# Mutating a minibinder against a DUF952 protein

The target is a DUF952 domain-containing protein from Sordariomycetes.

Target sequence: MVIPPPPSPLPEFVYKITLEAPPSPIPESYPLSELDQKDGFVHLSTSWQIPTTAGLFFQNELSFYLIKLRLANFDQASVKWDEVEDTNGCPHLYGNFGAKDVVDVKEFRREEGETWGEVFEKEEAKAWMV

Starting binder: MDEVRREFARLMRGLSRRNRRRMINLFFRRARRGNFDEEEFLELLEILQRIHAADGGGAAADDDLTDEERAALKLFFFAIYKFFEYLSLKRQR

Predicted complex (target, then binder):
């Protein structure tokens, strides 16, 4: 089994997407979704993957949340940059995260008629998503 | 869902370049309309199965792709992967 190489350079942060507000405060051990439990890893995204994801699939969502995680907190052997068929480099954490790994949580909102692309082009959004 | 993703990918790789491009374009056209859901994905899978069967399995090797075709394929598989994550997020609501 060939594991594709991670991006070079590695991003400083990776993000968990949720449609509902995360627990506040974030617990020491995050309550994994059914998908994460079934797959055996936490589904994460990079900053450059999120606008594409939202633009394609969140057209009926007026809000969602990002949990910003510090990638260096994790053993890099536990973070695999998995692909389906080719290099898309989606980060998967074979383990869990919790309060110590969370840098910030932000709700992203849009008005009806505003695209997610427009939201992520705003300077505040670009400054937060590094 | 992982099995469905893998089967979709297998069928896509078995298509001719022309039919692969057609399927990629069809997916993005439907996804960009909004309201792309599991029912629409299953319909797309059914279309793919029919095209694959008619195509005779004359798959192009990966090293035959242009840079543009390779980039489109990468974006397509990324999008399929994120689509299934999105469906899961919706179901938990």

All structures and binding effects here come from computation rather than measurement.

## The binder's fourth helix and neighboring second helix

Round 1 makes Y81->S and F83->M in the starting binder, our first reference (the best design so far). Y81 contacts target H43, V84 and C90 and hydrogen-bonds to H92, while F83 rests against target F57. Taken together, the mutations appear binding-neutral in the prediction. S81 only grazes C90 and M83 keeps the F57 contact, so neither ring seems indispensable. The reference stays.

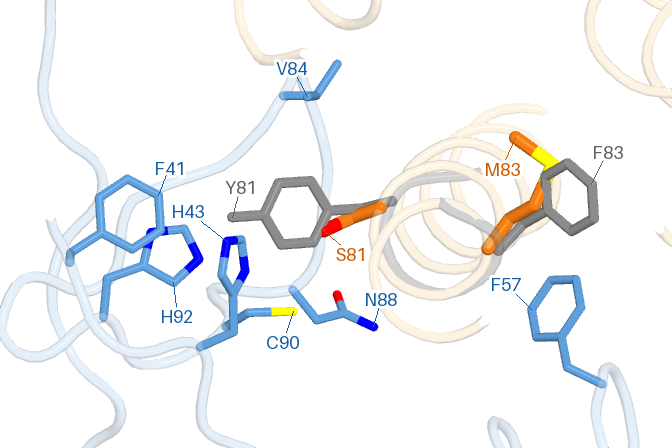
Y81->S and F83->M near target H43, F57, C90 and H92, with old side chains gray, new ones orange and target residues blue. These views use one predicted model apiece and draw its polar contacts as dashes; the discussion ignores those that don't recur across predictions.

Round 2 tries K74->E and K82->N. K74 touches target D86, while K82 hydrogen-bonds to target S45 and the L44 backbone and lies against T53 and F57. The predicted outcome is a steep decline. N82 keeps only T53, and E74 brings a negative charge near D86. Lost reach and repulsion could both contribute.

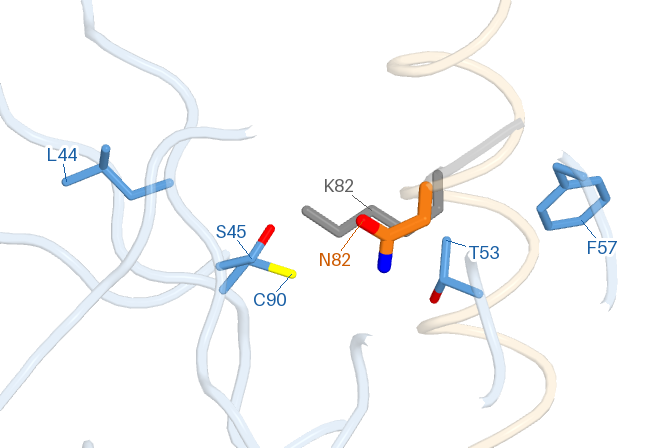
K82->N beside target L44, S45, T53 and F57.

Round 3 evaluates R29->E and A31->V in the second helix. R29 has no stable target contact, and A31 hydrogen-bonds through its backbone to target Q59. This binder is predicted to bind more strongly and becomes the reference. V31 keeps that bond and adds contact with target L56 and F57, while E29 stays clear. Extra hydrophobic packing is the likelier cause, though the mutations are not separated.

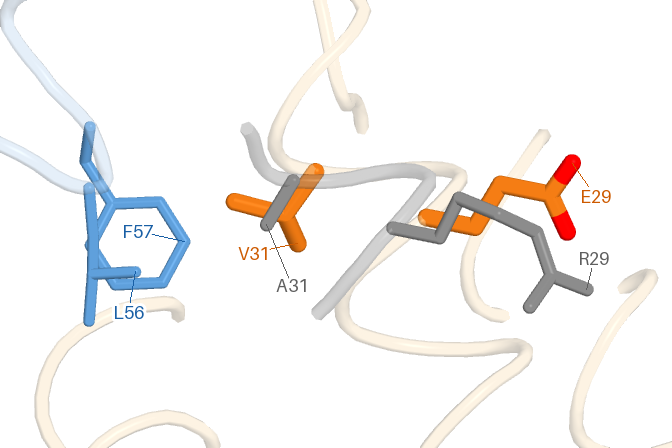
A31->V and R29->E, with target L56 and F57.

Round 4 combines V31->A, at that same patch, with Q49->R, at a binder position off the interface. With these, the binder is expected to bind less tightly. A31 retains the backbone bond but loses target L56 and F57, which supports the packing explanation.

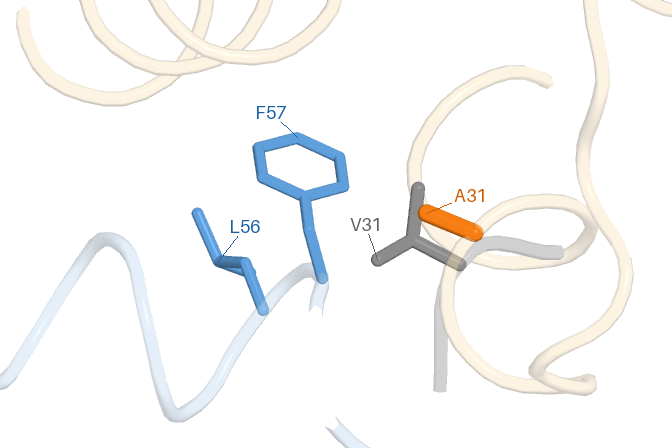
V31->A beside target L56 and F57.

Round 5 introduces F83->Y, against target F57, and L89->Y, where leucine meets target I17 and L19. Relative to the reference, the modelled interaction is much weaker. Both tyrosines keep those partners, and binder K90 even gains a salt bridge to target E61, so the contacts don't explain the drop. Hydroxyl groups may be costly in these greasy surroundings.

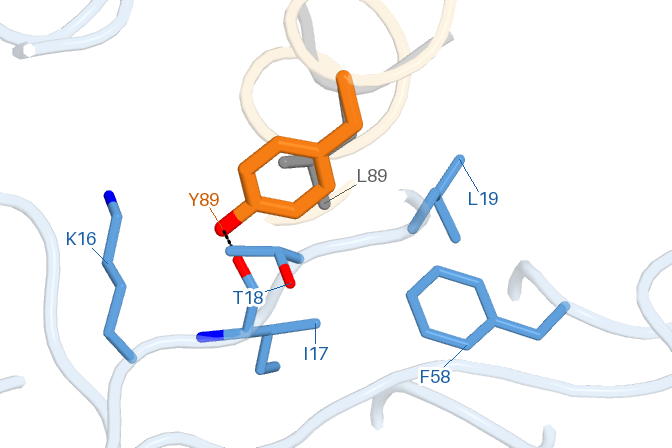
L89->Y near target I17, L19 and F58.

Round 6 pairs E29->R, away from the target, with K82->M, at the lysine bonded to target L44 and S45. The pair appears to disfavor binding in the model. M82 still meets target T53 and F57 but makes no hydrogen bonds, and binder Y81 loses its packing against target H92. Position 82 may need a polar tip as well as length.

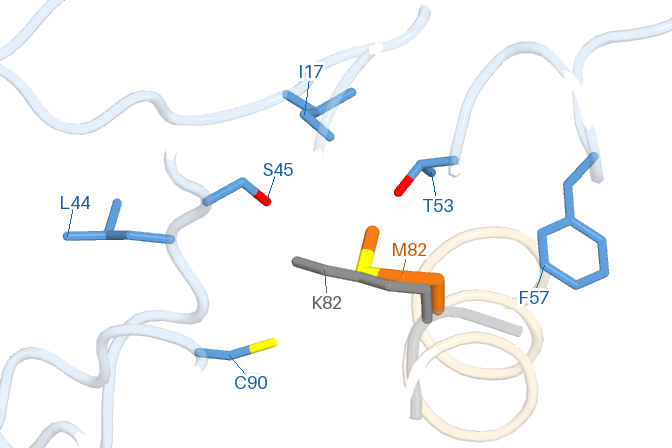
K82->M among target L44, S45, T53 and F57.

Round 7 makes F83->G and L89->E, replacing residues that contact target F57 and the I17/L19 patch, respectively. Predicted binding declines sharply. The binder cannot be placed reliably, so there are no new contacts to interpret. Removing one hydrophobic side chain and charging another plausibly undermines the docking.

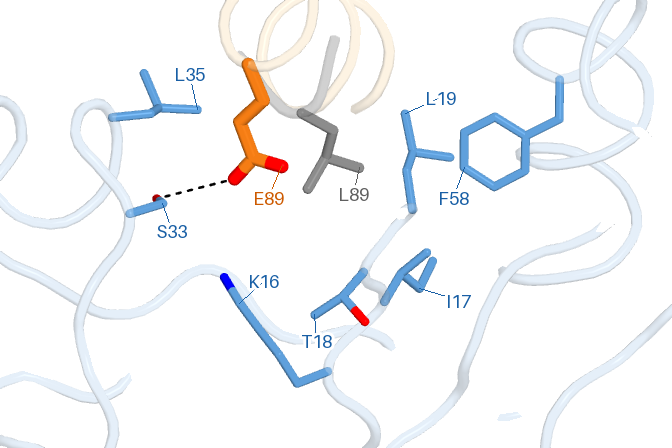
L89->E with target I17, L19 and F58.

## Positions facing the target's D86 loop, F57 and L35

Round 8 evaluates K74->L and F83->Y. In the reference, K74 only brushes target N88, and F83 sits against target F57. This binder is computed to bind far more weakly. L74 gains contact with target D86 and T87, and Y83 keeps F57, so the cause isn't evident. Suspicion falls on the tyrosine, shared with round 5.

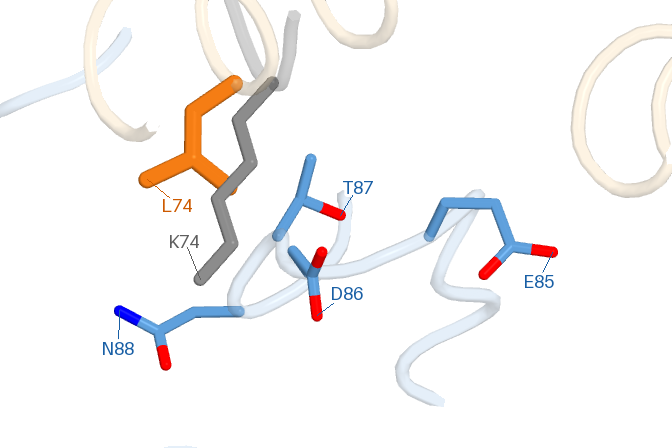
K74->L beside target D86, T87 and N88.

Round 9 tries K74->R, near target N88, and S88->D, where serine touches target L35. The binder is now expected to bind more tightly, and both mutations join the reference. R74 remains marginal, but D88 adds hydrogen bonds to target S33 and the L35 backbone. Carboxylates are good acceptors for hydroxyls and backbone amides, which probably outweighs the nearby negative charge of target D36.

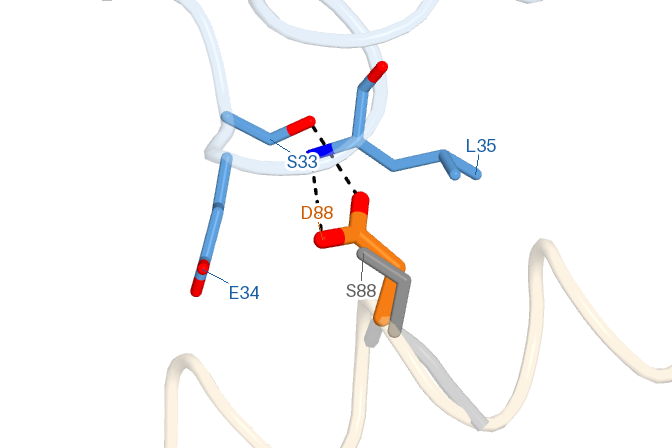
S88->D beside target S33, E34 and L35.

## The middle of the fourth helix

Round 10 combines the binder's noncontacting Q49->R with K82->Q, where lysine bonds to target L44 and S45. The predicted interaction is neither appreciably stronger nor weaker, so the reference stays. Q82 hydrogen-bonds to target T53 instead and still reaches F57. Glutamine seems long and polar enough to substitute, although new salt bridges from binder R5 and R13 may also compensate.

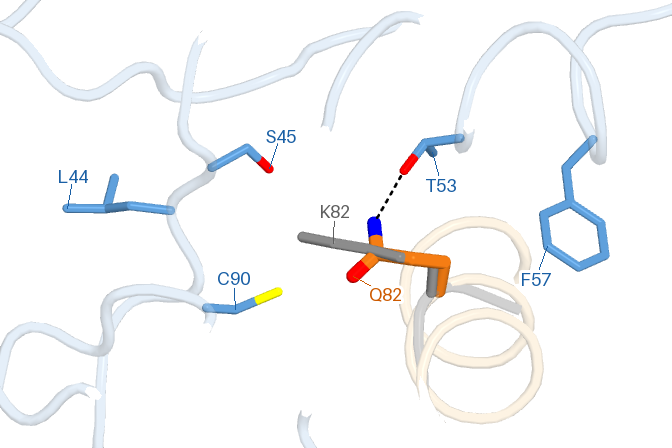
K82->Q among target L44, S45, T53 and F57.

Round 11 repeats K82->Q alongside F36->I, at a binder loop residue that skims target F57. Together they appear to strongly disfavor binding in the model. Q82 again bonds to target T53, but I36 has no lasting target contact, and binder Y86 loses its hydrogen bond to target E61. Comparison with round 10 points toward F36, which may support the binder's local fold.

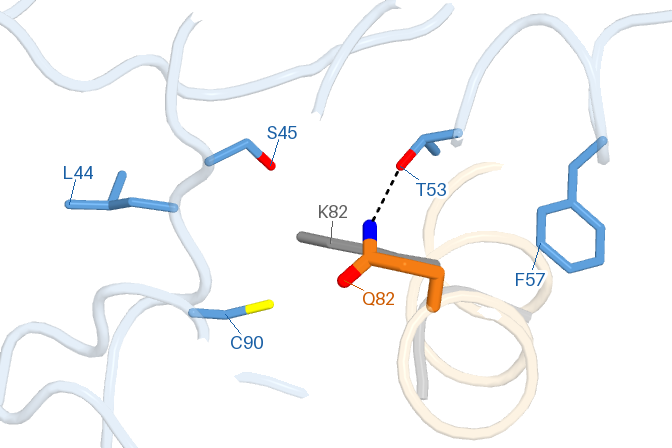
K82->Q with target S45, T53, F57 and C90.

Round 12 makes A79->G and Y81->L. A79 touches target F57, and Y81 contacts target H43, C90 and H92. The predicted outcome is essentially no change, and neither is kept. G79 only grazes target L56 and F57, while L81 retains just C90. As in round 1, tyrosine seems to gain little from the two histidines.

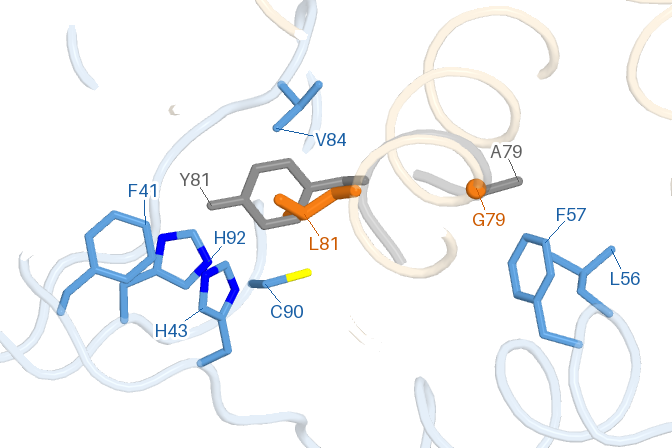
Y81->L and A79->G near target H43, F57, C90 and H92.

Round 13 evaluates I47->V, off the interface, and E85->Q, where the binder's glutamate lies against target H43. This binder is predicted to bind about as strongly as the reference, which stays. Q85 preserves the contact, suggesting that charge matters little here.

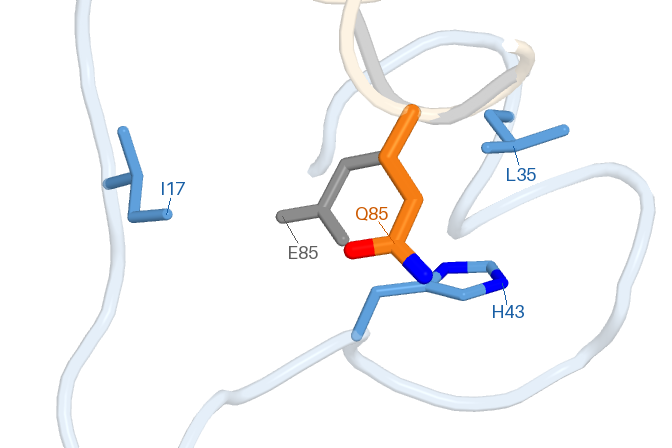
E85->Q near target I17, L35 and H43.

Round 14 tries F83->L and E85->H, at the contacts with target F57 and H43. With these, the binder is expected to bind much less tightly. Both contacts become faint, the pose shifts, and binder V31 also loses F57. Leucine may fill the space at 83 poorly, though the new histidine could share the blame.

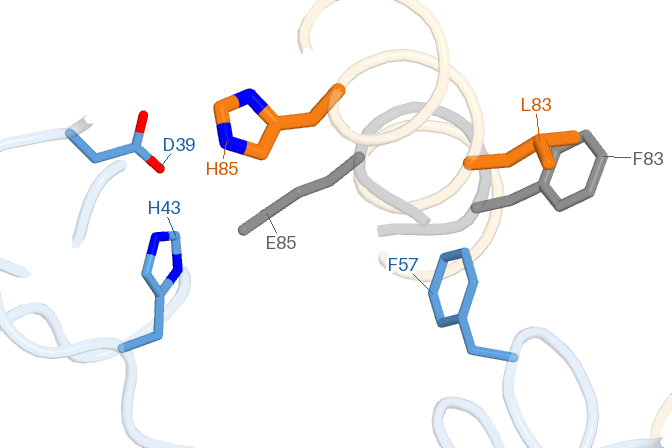
E85->H and F83->L near target D39, H43 and F57, with the old binder overlaid on the new pose.

## The loop after the second helix

Round 15 pairs G34->N with F83->Y. G34 lightly touches target Q59 and N60, and F83 meets target F57. Relative to the reference, the computed interaction is far weaker. N34 settles against N60 and Y83 keeps F57, but binder V31 loses target L56. Tyrosine at 83 has now accompanied large losses with three different partners, perhaps because its hydroxyl is hard to accommodate.

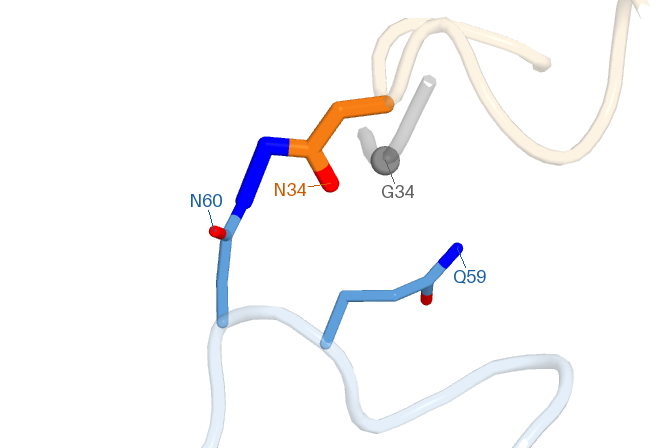
G34->N beside target Q59 and N60.

Round 16 combines G34->F, at the same loop position, with D2->N, where aspartate has no persistent target contact. The pair appears binding-neutral in the model and is not kept. F34 merely brushes target Q59. N2 gains a hydrogen bond to target D39, while binder Y81 and Y86 each lose one, so gains and losses may cancel. Position 34 apparently tolerates bulk, which further implicates Y83 in round 15.

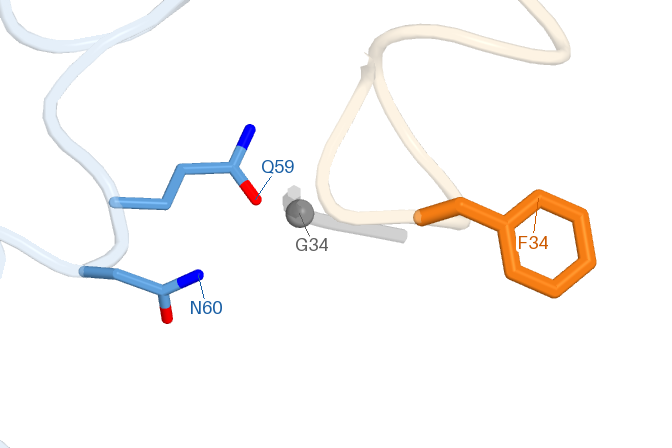
G34->F beside target Q59 and N60.

## Along the fourth helix toward the C-terminus

Round 17 makes R13->Q and F78->Y. R13 touches target M1, and F78 nestles against target Q49, T52 and C90. The predicted outcome is a decline. Q13 loses M1, while Y78 keeps its packing and adds hydrogen bonds to target T53 and the Q49 backbone. Those bonds may not repay the cost of stripping water from the hydroxyl, or the lost arginine may matter.

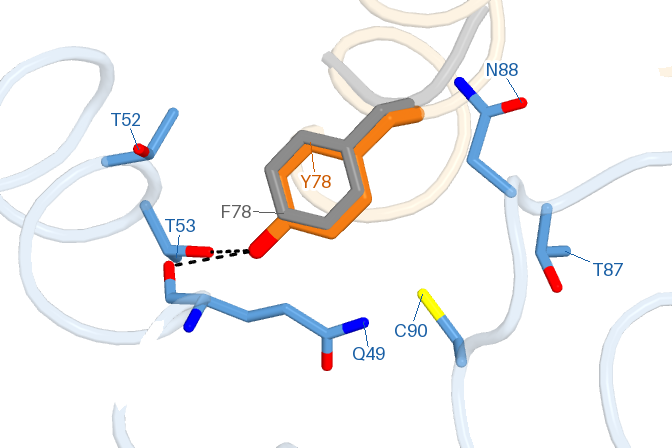
F78->Y among target Q49, T52, T53 and C90.

Round 18 evaluates Y81->E and K82->Q. Y81 contacts target H43, C90 and H92, hydrogen-bonding only to H92, and K82 bonds to target L44 and S45. This binder is predicted to bind more strongly and becomes the reference. E81 hydrogen-bonds to both histidines, and Q82 to target T53. Since Q82 came with no gain earlier, the carboxylate's fit to the histidines is the likely reason, though the two mutations may cooperate.

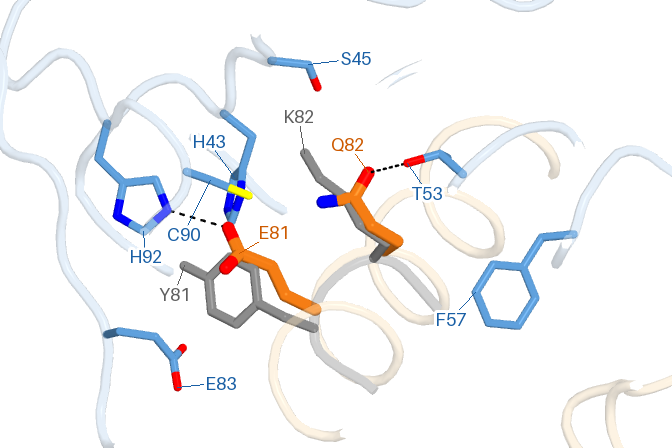
Y81->E and K82->Q near target H43, T53, F57 and H92.

Round 19 tries D88->S and K90->L. D88 bonds to target S33 and the L35 backbone, and K90 hardly reaches target L19. The binder is expected to bind about as tightly, so the reference stays. S88 loses those bonds, but L90 now lies against L19 and binder Q92 against S33. The added packing may offset the polar loss.

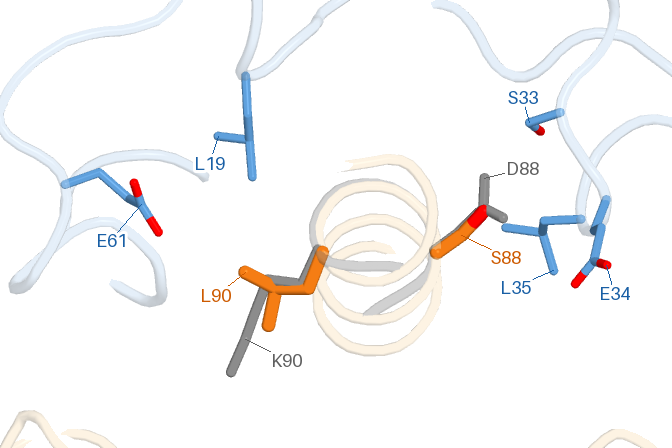
D88->S and K90->L near target L19, S33 and L35.

## The interface as a whole

The best design comes from round 18 and is predicted to bind far better than the start. It carries R29->E, A31->V, K74->R, Y81->E, K82->Q and S88->D.

Final binder: MDEVRREFARLMRGLSRRNRRRMINLFFERVRRGNFDEEEFLELLEILQRIHAADGGGAAADDDLTDEERAALRLFFFAIEQFFEYLDLKRQR

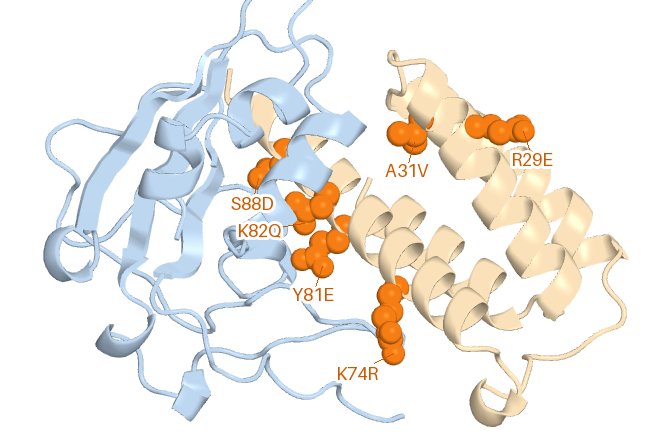
The final complex, with the target pale blue, the binder pale orange and side chains that differ from the start as orange spheres.

The predictions favor hydrophobic cover over target L56 and F57, supplied by binder F28, V31, A79 and F83, with valine preferred to alanine at 31. Flanking this, binder F78 meets target T52 and C90, while binder Y86 and L89 cover target L19 and F58.

At the polar sites, they favor glutamate at binder position 81 for target H43 and H92, and a long polar side chain, lysine or glutamine, at 82. Aspartate at 88 suits target S33 and the L35 backbone, although serine does about as well alongside leucine at 90.

The clearest thing to avoid is tyrosine at binder position 83. Leucine and glycine there also accompany large predicted losses, whereas methionine is tolerated. More tentatively, since each was tested in only one pair, the predictions argue against asparagine or methionine at 82, tyrosine or glutamate at 89, isoleucine at 36 and tyrosine at 78.